The target was a peptidase C39-like domain-containing protein from Hyphomicrobiales, possibly just one domain of it: MKVEFQGGLDGLCGMYALVNAFMLFGHTDGEKVLREACRALSQSRWPEVLTEGTTFGDMQRMAKRCKEKLHTKNMEIRYPFKKNVPGTNKQYWERFDEIFSDEDAVCAIIGIWEPAAHWIIAVHYDGHMLFVDSTAGRPVSRKRRSSLYAGKRKARPTQWLIDPQELIVFYQV

The starting binder was a nanobody: QVQLVESGGGLVQVGGSLRLSCVVSGSNFSRYFVGWYRQAPGKRREMVADISPIGGTYYAGSVKGRFTISRDNAKKTSYLQMNNVKPEDTGVYYCRLTGRSSYWGQGTQVTVSS

Structure prediction before any mutation:
């Protein structure tokens, strides 16, 4: 049975995105990954997580714990925009492309502000990056870059607004 | 080097079922989309179904509800379950891996007889 929450696409979407990233690094038991992610968060966080989803800080704590407790030695996790946030949509995508020009950059998790707080995963597809929204219990949505906006202006109704700081990149080591 | 080997093709009666397999070697299979395509004589190769690295599926309208794609990352294998087959399903079926690069198998023939 899968849990859905009001106020967002899925209160657990960040955890599912993280599970999917770890599965790309050789894990075969998604429930085991999910349990470790849950253990990374203090009891006091759970009411907000279940009702509003995980914060960028939550995601960082979960990713760190999962890598350590699941002994994922072939993975390195980086937060390229945590300190140096791109100022424009153009700058965001230029730096994103530079990151994924590295053969060792496997996938990324991206934070969404609008239309609702959400997390999606970017994976390689035919020379491009494809943005996959795999919310449990819903058809898989695949978004191209043109549907996403990382600038300071409001996103158009057909676009999702990226929080440009919220980029988690998973590298093969 | 990446190799894809399709199997399970053959002769099947209208309304019958057939299961195709695509076994992959030489890649990090779990990171790829797996697609099944088919080509009838004199026609363009068309996508039938695909499955993302994280399990989400997509089907062409002509096969939706009749075909099911799946993957087993531990065995580096994708399956295409073809149910209630029709004469128009006849053709050569190819699997394709799509990620940073794309790779094709050599194909397996499916013939639907009346």
């Amino acid at each position: 049975m899968k849990v859905e929450f009001q106020g967002g696409l899925d209160g657990l979407c960040g955890m599912y995105a993280l599970v999917n990233a770890f599965m790309l690094f050789g894990h075969t038991d998604g429930e085991k990954v999910l349990r470790e992610a849950c253990r990374a968060l203090s009891q006091s966080r759970w009411p907000e997580v279940l009702t509003e989803g995980t914060t960028f800080g939550d995601m960082q704590r979960m990713a760190k714990r999962c890598k350590e407790k699941l002994h994922t030695k072939n993975m390195e996790i980086r937060y390229p925009f945590k300190k140096n946030v791109p100022g424009t949509n153009k700058q965001y995508w230029e730096r994103f492309d530079e990151i994924f020009s590295d053969e060792d950059a496997v996938c990324a998790i991206i934070g969404i502000w609008e239309p609702a707080a959400h997390w999606i995963i970017a994976v390689h597809y035919d020379g491009h990056m494809l943005f996959v929204d795999s919310t449990a219990g819903r058809p898989v949505s695949r978004k191209r870059r043109s549907s996403l906006y990382a600038g300071k202006r409001k996103a158009r109704p057909t676009q999702w607004l990226i929080d440009p700081q919220e980029l988690i990149v998973f590298y093969q080591v | 080097q990446v190799q894809l080997v399709e199997s399970g093709g053959g002769l099947v009666q209208v309304g019958g079922s057939l299961r195709l397999s695509c076994v992959v070697s030489g890649s990090n299979f779990s990171r790829y989309f797996v697609g099944w395509y088919r080509q009838a004589p004199g026609k363009r190769r068309e996508m039938v179904a695909d499955i993302s690295p994280i399990g989400g599926t997509y089907y062409a309208g002509s096969v939706k509800g009749r075909f099911t794609i799946s993957r087993d990352n531990a065995k580096k294998t994708s399956y295409l379950q073809m149910n209630n087959v029709k004469p128009e399903d006849t053709g050569v079926y190819y699997c394709r891996l799509t990620g940073r690069s794309s790779y094709w198998g050599q194909g397996t023939q499916v013939t639907v007889s009346s």

Residues are numbered sequentially along each chain, not by an antibody scheme. The target's site combined a nonpolar surface, including L24, V106, V123 and V132, with two prominent charges, R142 and D126. The binder reached it with all three CDR loops, its D50 forming a salt bridge with R142 and its R96 another with D126. All structures and changes in binding described here were computed, and none was measured.

The first candidate changed I to L at position 54 and Y to G at 58. In the binder's CDR2, I54 had rested against the target's N20 and V132, while Y58 grazed R142. Relative to the start, this was expected to be a weaker binder. L54 kept both neighbors and added L24, so the contacts did not explain the decline, and either mutation could have caused it.

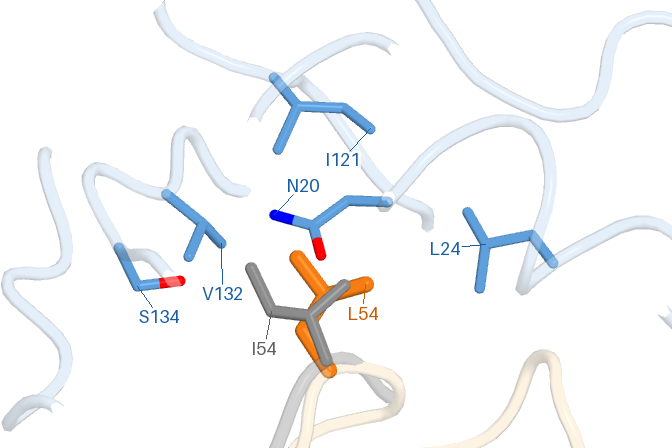
I to L at position 54 near N20, L24 and V132, with the old side chain gray, the new one orange and target residues blue. In every panel, a dashed line is a polar contact in that particular model; the discussion ignores those that don't recur across predictions.

Next came G to E at position 56 and G to P at 99. G56 had lain at the edge of the target's V140 and R142, and G99, in CDR3, had made a backbone hydrogen bond with D126. The model found this candidate far less likely to bind and could not place it reliably. Proline lacks a backbone NH and restricts the loop, a plausible cause, although E56 may have contributed.

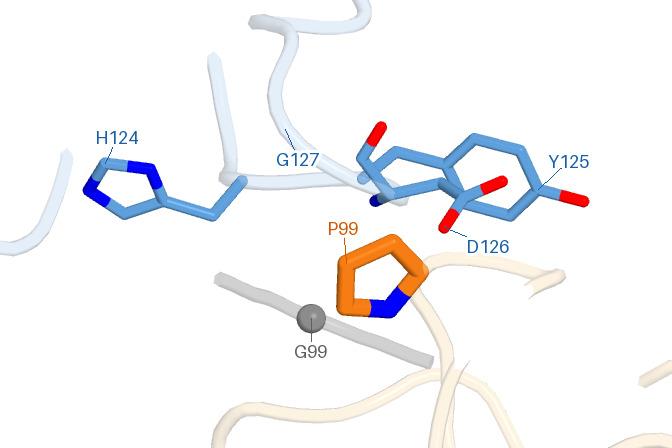
G to P at position 99, laid onto the earlier design's pose, near the target's Y125, D126 and G127.

R to N at position 31 altered a CDR1 residue that had touched the target's L24 and V106 and hydrogen-bonded to Q172 and the L24 backbone. Weaker binding was predicted. N31 retained only a contact with L24, probably being too short to span this surface.

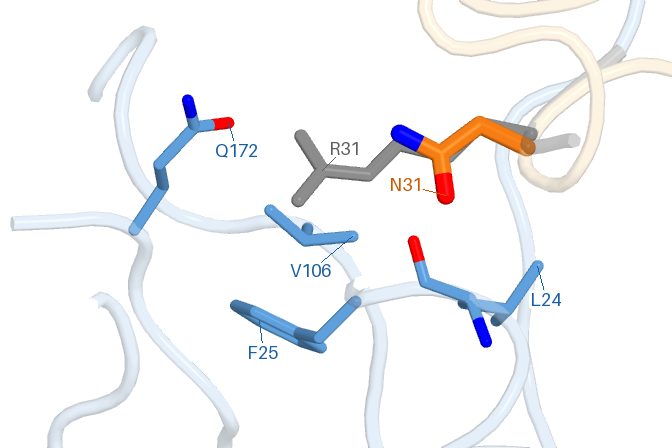
R to N at position 31, with the target's L24, V106 and Q172.

Nearby, N to S at position 28 replaced a residue that only brushed the target's L24. The candidate was about as likely to bind as the start, by the model. S28 found no consistent partner, suggesting that this position contributed little at that stage.

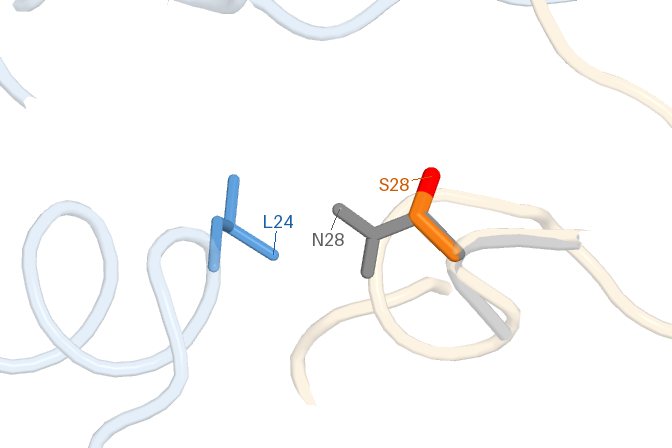
N to S at position 28, with the target's L24.

P to N at position 53 changed a CDR2 residue that likewise had only marginal contact with L24. A much weaker binder was expected, and no dependable binding arrangement emerged. The proline may have mattered for the shape its ring imposed on the loop.

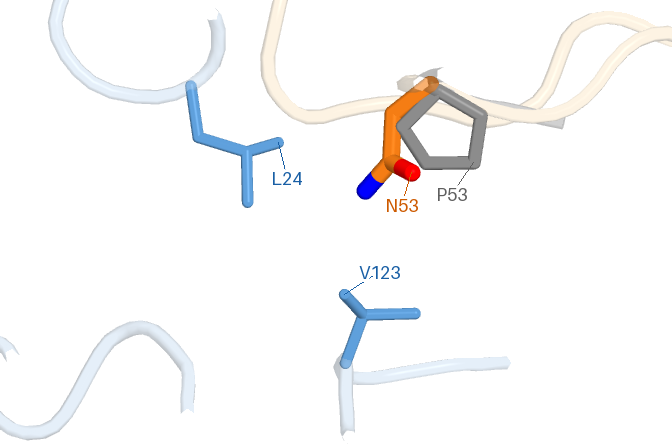
P to N at position 53, with the target's L24 and V123.

Another candidate paired I to Q at position 54 with G to W at 99, where the old residues had met the target's N20 and V132, and the D126 backbone, respectively. It was far less likely to bind, by the model, and its placement was uncertain. A polar group beside V132 or a bulky ring at a close backbone contact could each have been responsible.

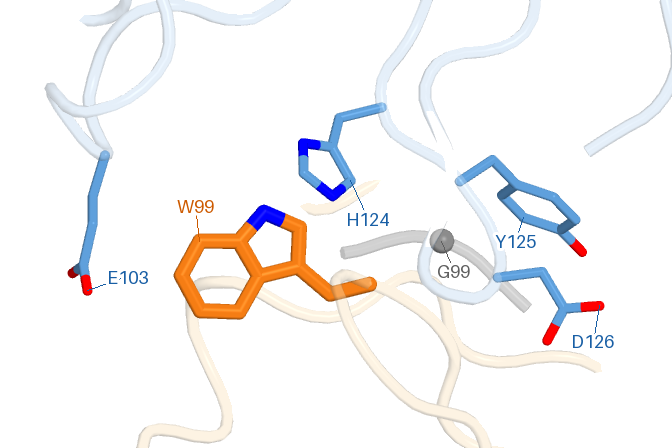
G to W at position 99, with the target's H124, Y125 and D126.

S to P at position 102 replaced a CDR3 hydroxyl that had hydrogen-bonded to the target's D126. The expectation was a weaker binder. P102 hardly reached D126, and although the binder's R100 gained a backbone bond to G127, this apparently did not offset the lost bond or the stiffer loop.

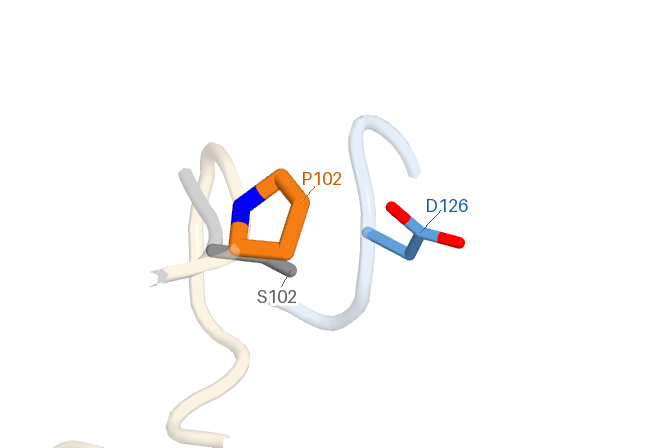
S to P at position 102, with the target's D126.

Y to W at position 58 enlarged the ring that had grazed the target's R142. Predicted binding was essentially unchanged. W58 stayed just as peripheral, so extra aromatic surface seemed to offer nothing here.

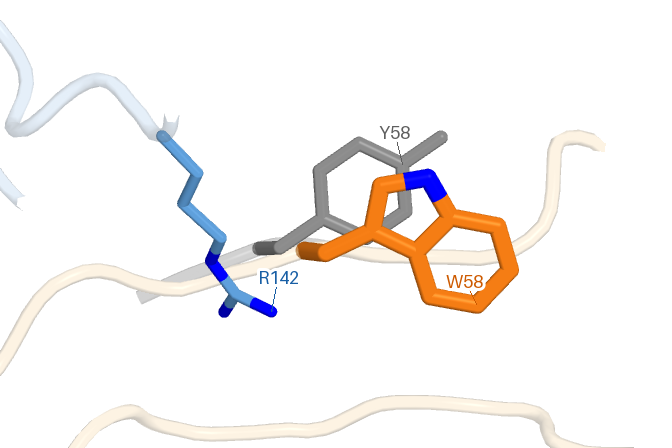
Y to W at position 58, with the target's R142.

In CDR1, S to I at position 30 was combined with R to F at 31. S30 had skimmed the target's M23 and L24, while R31 had engaged L24, V106 and Q172. The model rated the pair less likely to bind. I30 remained marginal, and F31 touched only V106, so the arginine's hydrogen bonds were apparently surrendered for little packing. The start remained the best design so far.

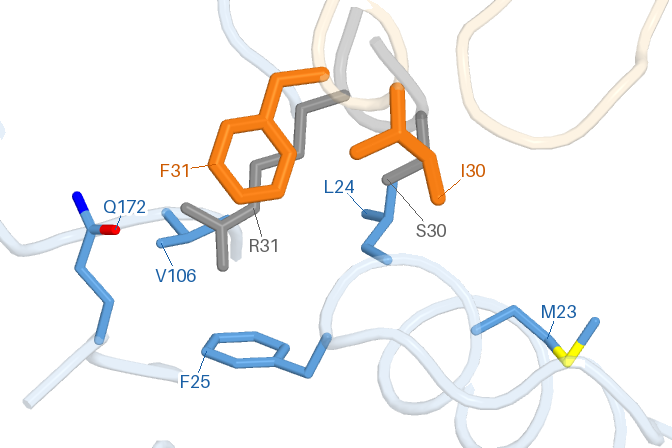
S to I at position 30 and R to F at 31, with the target's M23, L24, V106 and Q172.

R to F at position 31 was then paired with Y to E at 58, again replacing the arginine's contacts with L24, V106 and Q172, along with the tyrosine's light touch on R142. This candidate was expected to be a stronger binder, and both mutations were carried forward. F31 now lay against both L24 and V106, and E58 formed a salt bridge with R142. The binder's S30 and P53 also settled against L24, and P53 against V123. Complementary charge and closer nonpolar packing were both plausible causes, but their shares could not be separated.

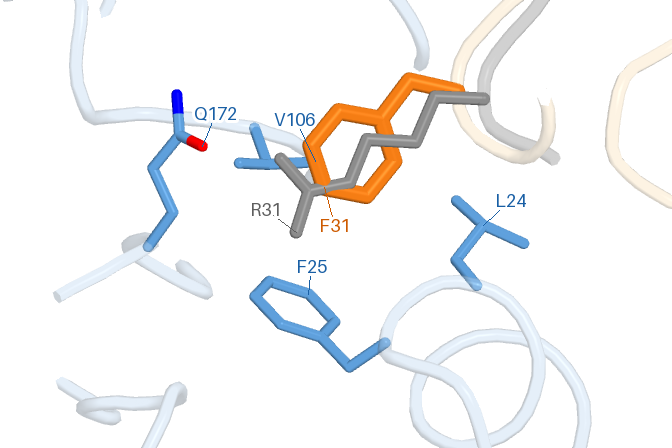
R to F at position 31, with the target's L24, F25 and V106.

On that background, F to S at position 33 removed a CDR1 ring that had sat among the target's V123, Y125, L130 and R142. The candidate was much less likely to bind, by the model, which gave it no trustworthy position. A small polar serine presumably could not fill the space of this central hydrophobic anchor.

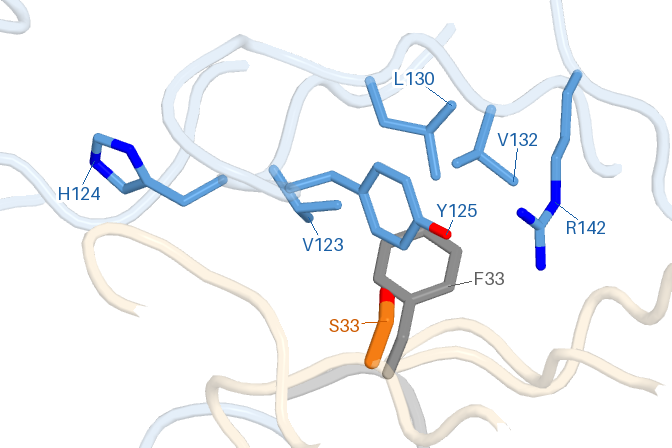
F to S at position 33, with the target's V123, Y125, L130 and R142.

S to P at position 30 replaced a serine that by now touched the target's L24 and hydrogen-bonded to its backbone. A stronger binder was predicted, making this the best design so far. P30 kept the contact without the hydrogen bond, and neighboring F31 extended to the target's F25. The proline may have held CDR1 in a shape that seated the phenyl ring better.

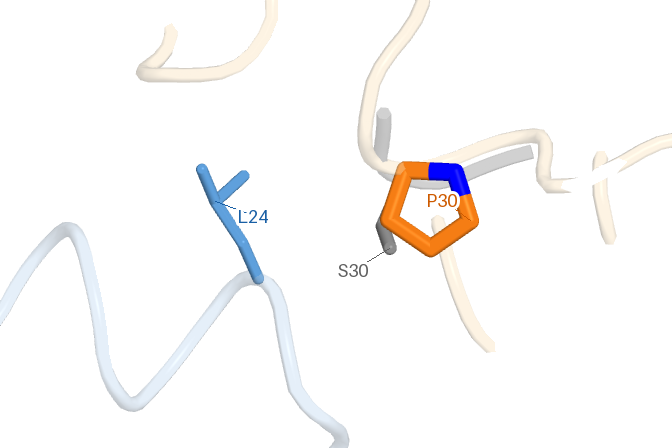
S to P at position 30, with the target's L24.

T to N at position 98 changed a CDR3 residue lying against the target's Y125 and D126. The model judged it more likely to bind, and the mutation was retained. N98 preserved both contacts and added hydrogen bonds to the side chain and backbone of D126. The binder's G99 gained a backbone bond with G127, while its S102 lost the bond to D126. The amide probably suited this polar loop by offering bonds that threonine had not made.

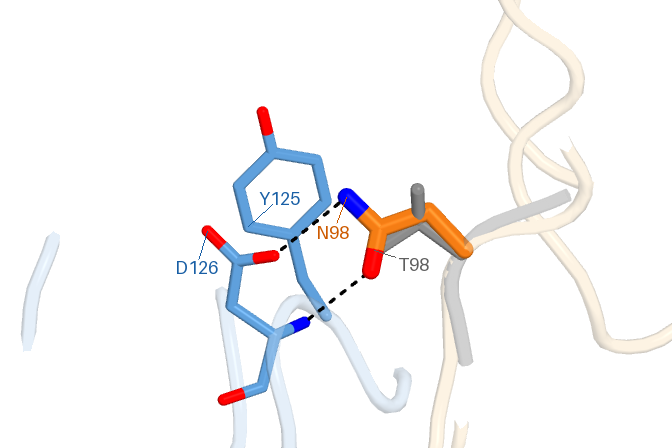
T to N at position 98, with the target's Y125 and D126.

R to F at position 100 replaced a CDR3 arginine that had touched the target's E103 and hydrogen-bonded to its H124 and the backbone of its F100, D102 and A105. Expected binding hardly moved, and the arginine was kept. The new ring lay along the target's S101, D102, E103 and H124, while the binder's N98 lost one bond to D126. Broad packing may have compensated for the missing hydrogen bonds.

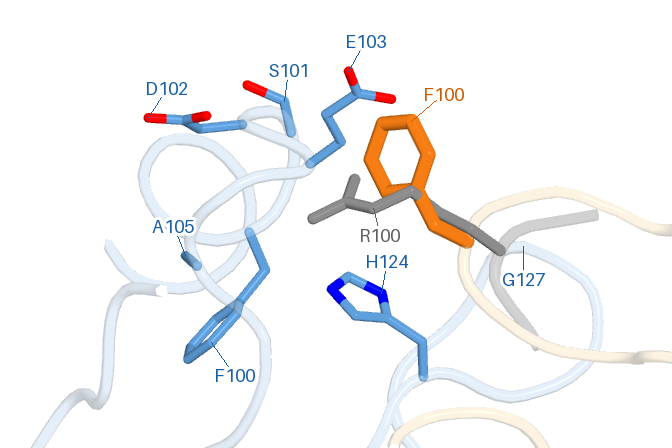
R to F at binder position 100, with the target's S101, D102, E103 and H124.

P to I at position 53 substituted a branched hydrophobe for the proline, now resting against the target's L24 and V123. This was expected to be a far weaker binder. I53 kept both contacts, but adjacent I54 left L24 and I121 and met V140, and N98 lost a bond to D126. Since polar and nonpolar replacements had both fared badly, proline's control of loop shape was the likeliest explanation.

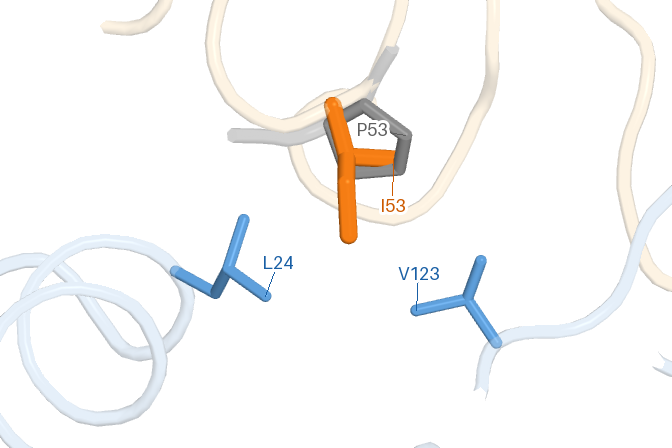
P to I at position 53, with the target's L24 and V123.

F to W at position 31 came with R to K at 100. The binder's F31 had covered L24, F25 and V106, and its R100 had bonded to H124 and the nearby target backbone. By the model, the candidate was less likely to bind. W31 gained Q172 and a bond to the L24 backbone but lost F25, while K100 bonded to the D102 and E103 backbone but no longer to H124. The binder's P53 and I54 left L24, and N28 lost a bond to Q172. The larger ring may have displaced these neighbors, though lysine could have shared the blame.

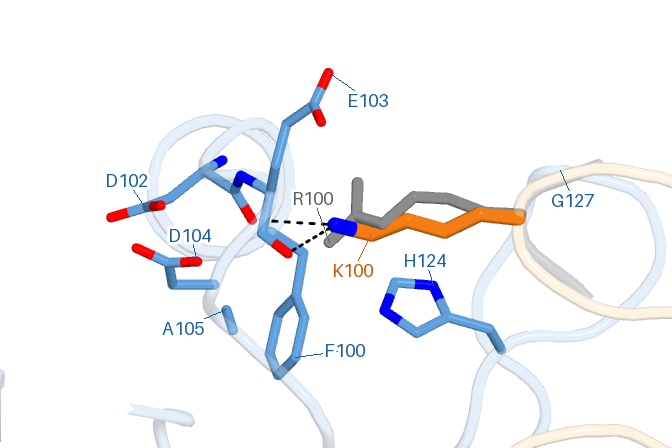
R to K at binder position 100, with the target's D102, E103 and H124.

F to L at position 31 was combined with E to D at 58, shrinking the residue on the target's L24, F25 and V106 and the one paired with R142. The prediction was for a weaker binder. L31 missed F25, D58 formed no salt bridge, and the same contacts of N28, P53 and I54 disappeared. Either side chain may have been too short for its task.

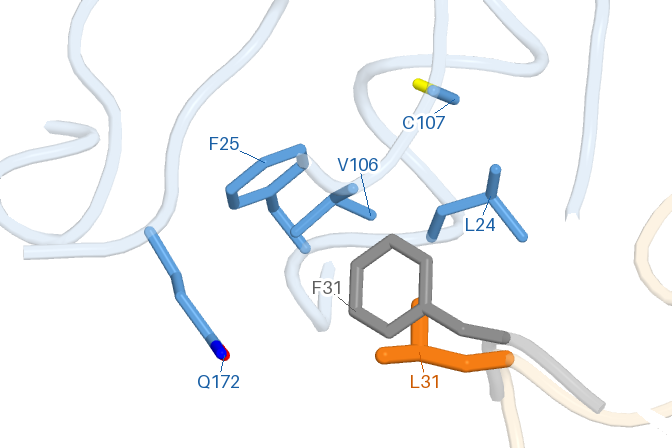
F to L at position 31, with the target's L24, F25 and V106.

The best design overall carried four mutations: S to P at position 30, R to F at 31, Y to E at 58 and T to N at 98. It had a confidently modelled interface and was expected to be a much stronger binder than the start: QVQLVESGGGLVQVGGSLRLSCVVSGSNFPFYFVGWYRQAPGKRREMVADISPIGGTEYAGSVKGRFTISRDNAKKTSYLQMNNVKPEDTGVYYCRLNGRSSYWGQGTQVTVSS

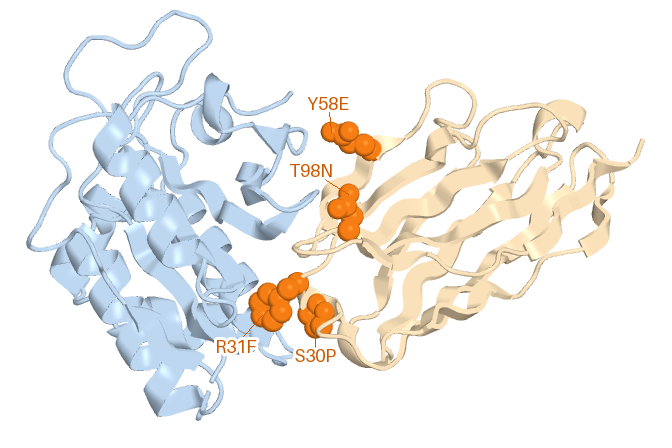
The final complex, with the target pale blue, the binder pale orange and side chains differing from the start as orange spheres.

For this target, the predictions favored a closely fitted nonpolar contact flanked by complementary polar groups. The binder's F33 belonged against V123, Y125 and L130, while P30, F31, P53 and I54 surrounded the target's L24. The target's R142 was best met by acids, D50 and a glutamate at 58, and its D126 by R96, the amide of N98 and the backbone of G99. Binder position 100 accepted either arginine or phenylalanine.

The predictions argued most clearly against a small polar residue at 33 and against replacing P53, and more mildly against asparagine at 31 or proline at 102. Replacing I54 or G99, putting tryptophan or leucine at 31, and shortening E58 were also disfavored, though only ever in combination with another mutation.